# Swapping residues in a minibinder against an RNA helicase

The starting design is a 64-residue minibinder with two helices and two strands. Its target is an ATP-dependent RNA helicase from Aculeata, possibly a single domain of it.

Target: MKTQKWEELNVQLSDSILKTLKQLRFFDMTPVQAACIPLLLNGKDVAAEAVTGSGKTLAFLIPLLEILQKRTEKWKLMEVGAIVISPTRELATQINEILKEFLNKIPSLKQALLVGGVTLKEDTEKLKKGANIIVATPGISCIR

Starting binder: MTEEELRRFFRARASNEEQIVVIQAPPGMSREEAERLAEERLRFVRRVALPGRRIRLFLMIRSS

The binder's first strand (I20 to Q24) pairs with the target's backbone from G81 to I85, and its second (R56 to S63) pairs from D45 to A50. Side chains from both lie against target F60, L64 and I67, while the binder's helices cover target I83, I85 and L127.

All structures and binding outcomes here are computed, and none has been measured. Each step makes one or more swaps in the baseline, the best design so far.

## Step 1: R13H + Q19I + R31E

Binder loop residue R13 rests on target M78 and hydrogen-bonds to the V80 backbone. In the binder's first strand, Q19 grazes target V80 and G81, and in its second helix, R31 grazes target A47 and E49.

Together the swaps are expected to raise affinity greatly, making this the baseline. H13 keeps the old contacts, I19 also brushes target A82, and binder M1 and E5 reach target L120. Isoleucine may favor the strand, but E31 sits near the like-charged target E49, and no swap can be credited alone.

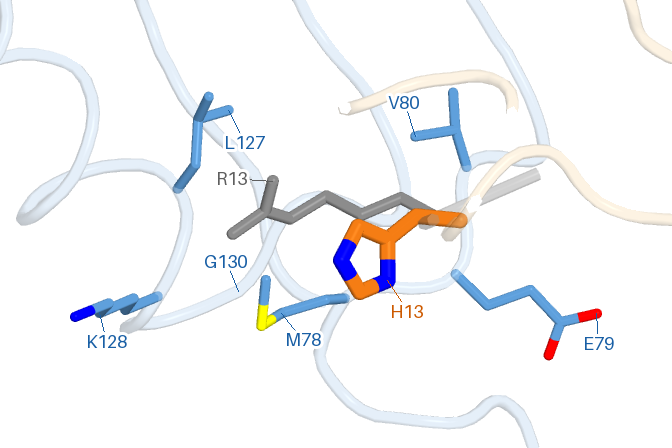
R13H near target M78, E79 and V80, with the old side chain gray, the new one orange and target residues blue. The close-ups each come from a single predicted structure, whose polar contacts are dashed; the discussion ignores those that don't recur across predictions.

## Step 2: I23R + L59Q

Binder I23 only brushes target I85. Binder L59, in the second strand, pairs with target V46 and A48 and packs against A47.

The predicted verdict is a loss. R23 stays peripheral, while Q59 keeps the backbone pairing but leaves target A47. Giving up that nonpolar contact may contribute.

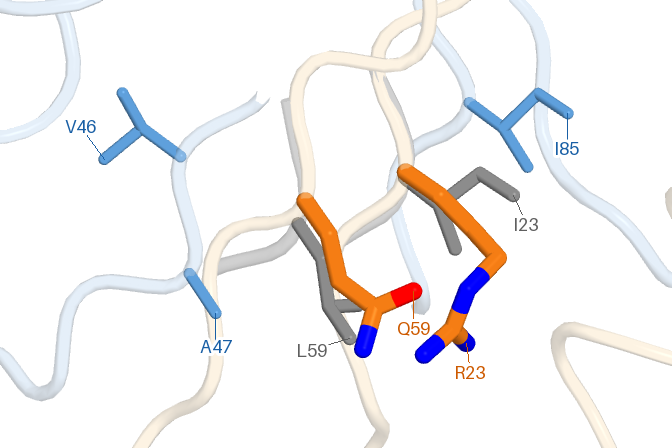
I23R + L59Q with target V46, A47 and I85.

## Step 3: R56Q

Binder R56 hydrogen-bonds to the backbone of target L40 and lies against I67.

R56Q is a loss for predicted binding. The binder adopts a different pose, with Q56 on target P87. Arginine's long reach and hydrogen-bonding tip probably help fix the original placement.

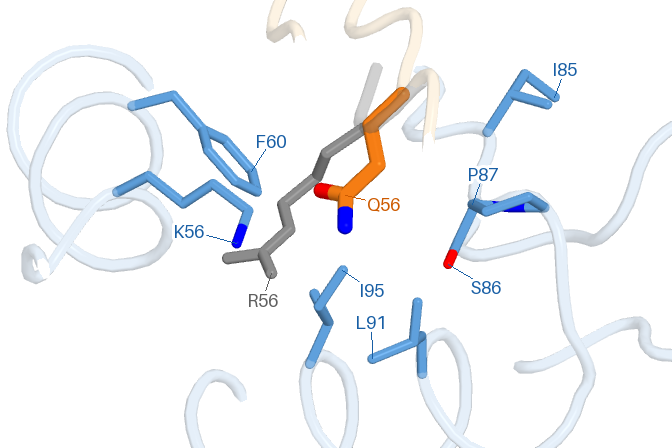
R56Q near target I85, S86 and P87, with the old binder laid onto the new pose.

## Step 4: F9V + R56L

Binder F9, in the first helix, covers target V80 and L127, and binder R56 bridges target L40 and I67.

The pair is expected to lower affinity sharply, and no reliable pose emerges. Valine is much smaller than phenylalanine and leucine has no side-chain hydrogen-bond donor, so two anchors may fail at once.

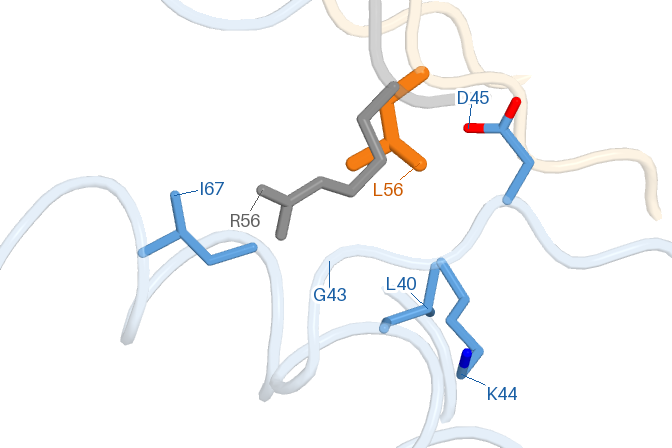
R56L near target L40 and I67, with the variant laid onto the earlier pose.

## Step 5: R41I

Binder R41, in the second helix, contacts target P138 and R144 and hydrogen-bonds to the R144 backbone.

The computed verdict is a loss. I41 merely skims target I85 and I143, apparently lacking the length and polar tip this site uses.

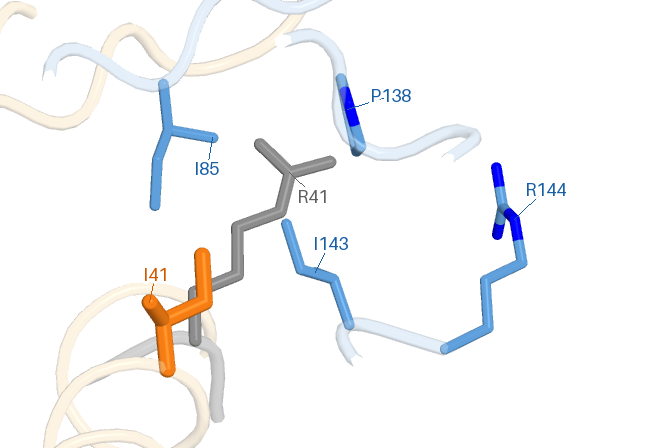
R41I with target I85, P138, I143 and R144.

## Step 6: E31F

Binder E31 sits near target E49, another negative charge.

E31F is predicted to be about binding-neutral, so E31 stays. F31 removes the charge pairing and settles on target A47, suggesting that neither matters much here.

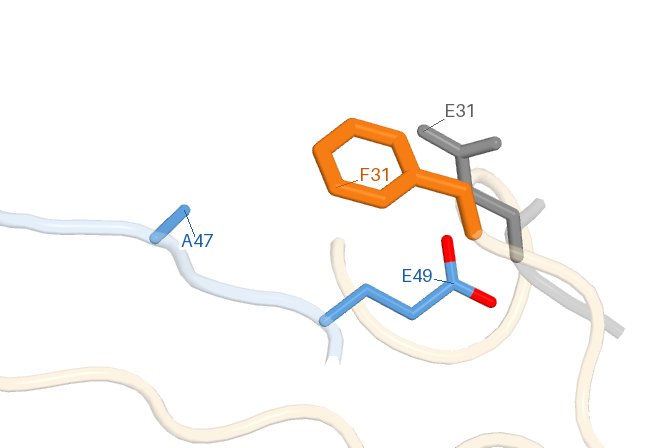
E31F with target A47 and E49.

## Step 7: I23V

Binder I23 makes only glancing contact with target I85.

I23V is expected to leave affinity roughly intact, and the baseline stands. V23 touches just as lightly, although binder L57 loses its backbone bond to target V46. Both residues suit strands, which may explain the tolerance.

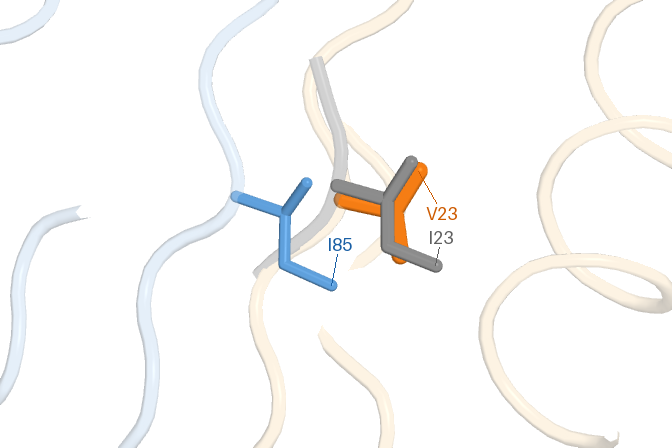
I23V beside target I85.

## Step 8: F10A + L37Q + L57R

Binder F10 covers target V80, I83 and I134, binder L37 has no lasting target contact, and binder L57 makes backbone bonds to target D45 and V46.

The prediction is a loss. A10 and Q37 make no consistent contact, and R57 only grazes target D45 despite its opposite charge. Lost aromatic packing and lost strand pairing are both plausible causes.

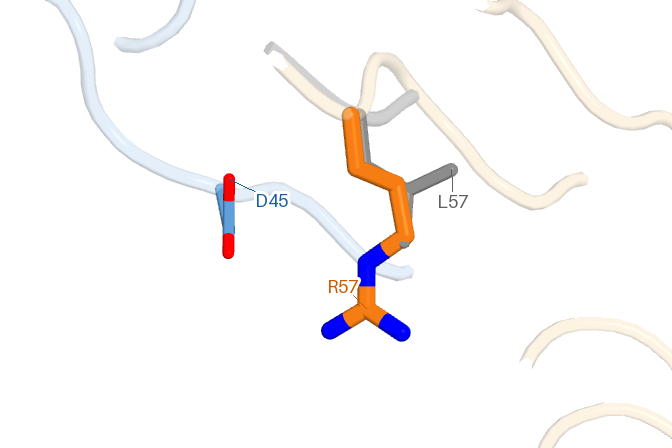
L57R beside target D45.

## Step 9: A25I

Binder A25, ending the first strand, lightly touches target P87.

A25I is a gain for predicted binding and joins the baseline. I25 has no stable target contact. Elsewhere, binder E17 reaches target W75 and binder R53 bonds to the target V80 backbone, while binder H13 and S15 release it. These contacts do not clearly explain the gain, though isoleucine may steady the strand.

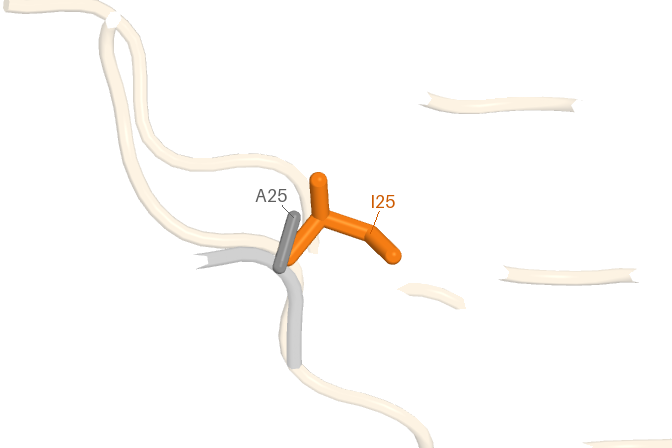
A25I, with no target residue close enough to draw.

## Step 10: E18H + F44P + R53Y

Binder loop residues E18 and R53 respectively graze target G81 and bond to the V80 backbone. Binder F44 rests on target I143.

These swaps are expected to lower affinity greatly. H18 remains marginal and P44 still touches target I143, but Y53 disengages and binder E17 loses its salt bridge to target R71. Proline may also distort the second helix.

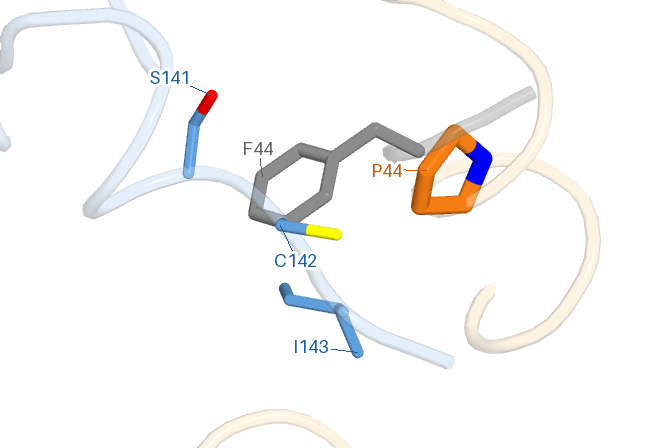
F44P with target S141, C142 and I143.

## Step 11: F10L + Q24T

Binder F10 lies on target V80. Binder Q24 packs against target F60 and pairs with the I85 backbone.

The modelled verdict is a loss. L10 keeps its contact, while T24 adds a bond to the target I85 backbone but leaves F60. Threonine may be too short, though F10L could also contribute.

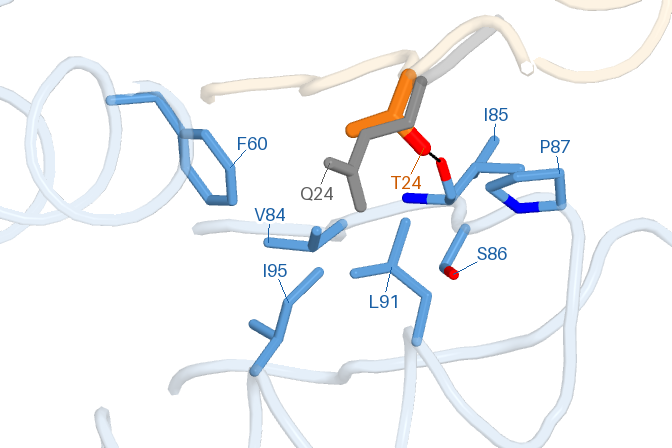
Q24T with target F60, I85 and S86.

## Step 12: Q24M

This time binder Q24, lying between target F60 and I85, changes alone.

Q24M is a loss for predicted binding. M24 touches more of the target (K56, F60, L91 and I95), but binder E17 leaves target W75 and binder R53 loses its backbone bond. Extra packing does not guarantee a gain, and this site may prefer glutamine's combination of length and polarity.

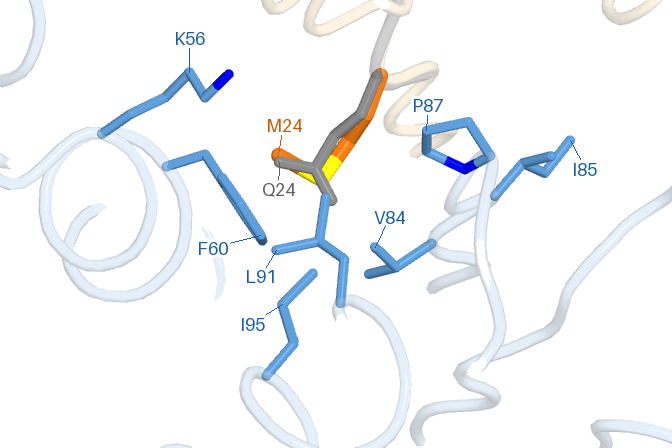
Q24M with target K56, F60, L91 and I95.

## Step 13: H13N + R56Q

Binder H13 rests on target M78, and binder R56 still engages target L40 and I67.

The pair is expected to lower affinity sharply, with no dependable pose. R56Q is the likelier cause, since it displaces the binder by itself in step 3.

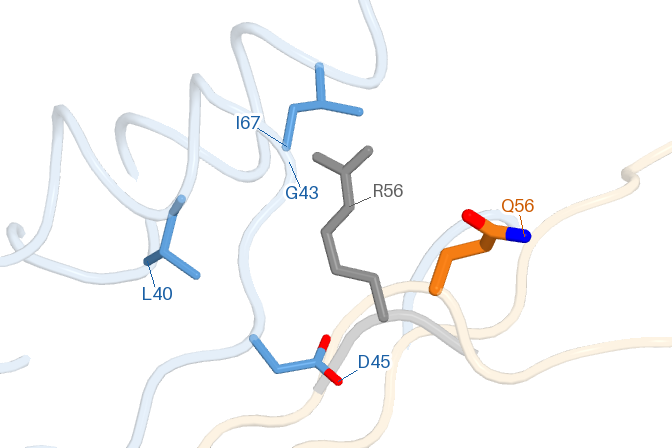
R56Q near target L40 and I67, with the variant laid onto the earlier pose.

## Step 14: H13N + M60E

Binder H13 contacts target M78, while binder M60, in the second strand, lies against target A48 and K56.

The computed verdict is a gain, and both swaps enter the baseline. N13 stays on target M78. E60 packs against target K56 and F60 and forms a salt bridge with K56, while binder Q24 adds contacts with target S86 and L91. Charge pairing is a likely reason, although M60E is not tested alone.

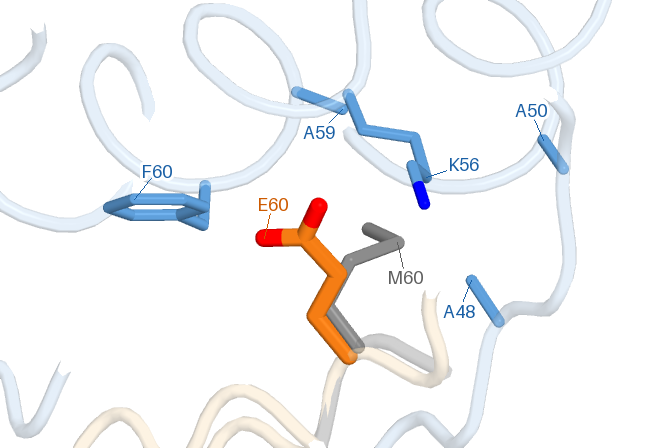
M60E with target A48, K56 and F60.

## Step 15: R41Y + R62Y

Binder R41 lies on target I85 and P138. Binder R62 hydrogen-bonds to target T52 and touches L91, close to the like-charged K56.

The pair is a large loss for predicted binding. Y41 keeps its packing and Y62 contacts target K56 and L91, but the T52 bond, the binder E60 salt bridge and binder S63's pairing with target A50 all disappear. The ring at 62 may crowd this polar network.

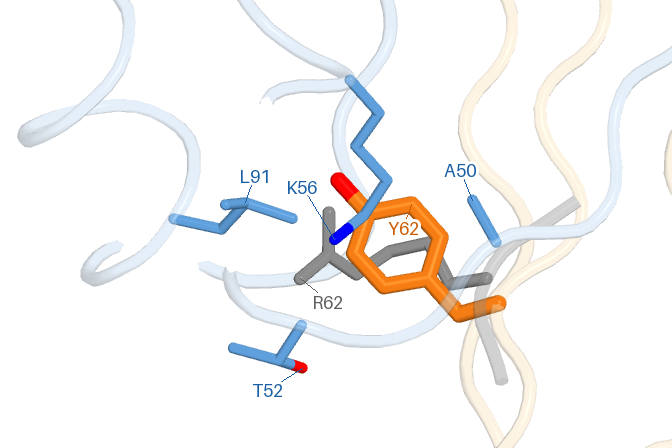
R62Y with target A50, T52, K56 and L91.

## Step 16: F44D + L57Y

Binder F44 now only skims target I85, and binder L57 bonds through its backbone to target D45.

These swaps are expected to lower affinity. D44 brushes target I143 and R144, while Y57 keeps the bond and adds packing on D45. Binder F9, E17 and V21 each lose a contact. Aspartate may weaken the helix, but the cause is not isolated.

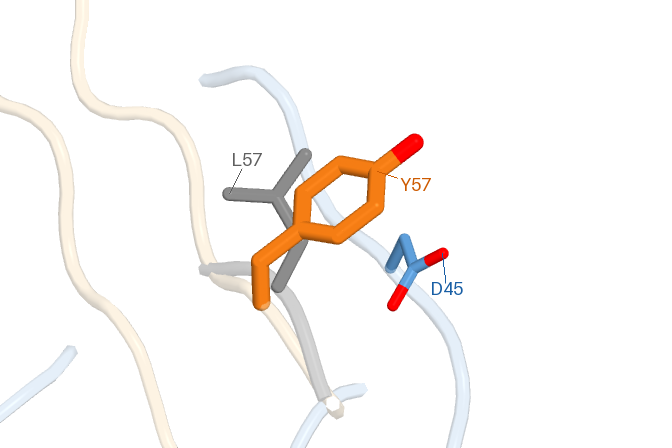
L57Y beside target D45.

## What this target wants

The best design comes from step 14 and carries R13N + Q19I + A25I + R31E + M60E. It has a confident modelled interface and is predicted to bind far better than the start.

Final binder: MTEEELRRFFRANASNEEIIVVIQIPPGMSEEEAERLAEERLRFVRRVALPGRRIRLFLEIRSS

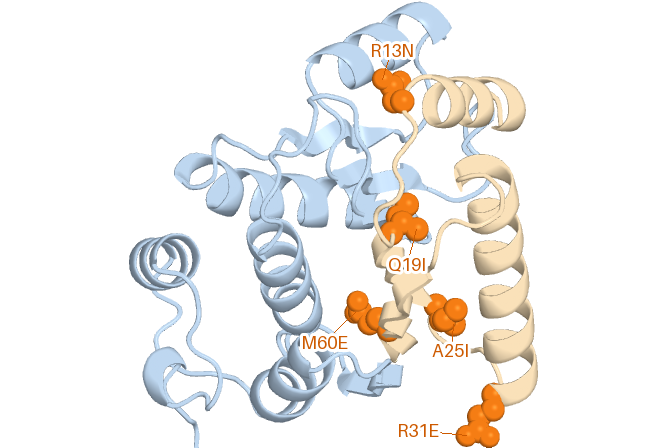
The final complex, with the target pale blue, the binder pale orange and the changed side chains as orange spheres.

The predictions favor two binder strands paired with the target's backbone, with nonpolar I20, V22 and F58 covering the patch around target F60 and L64. The best design also keeps binder L59 on target A47 and aromatic F9 and F10 near target L127 and V80.

Around that core, they favor long polar side chains on the binder: R56 near target L40 and I67, R41 near P138, Q24 near S86, R62 at T52, and an acid at 60 facing K56. Binder position 25 prefers isoleucine to alanine, while 23 tolerates valine and 31 phenylalanine.

The clearest swaps to avoid are those replacing binder R56, R41 or Q24. Combined swaps also caution against shrinking F9 or F10, putting proline or aspartate at 44, or placing tyrosine at 62.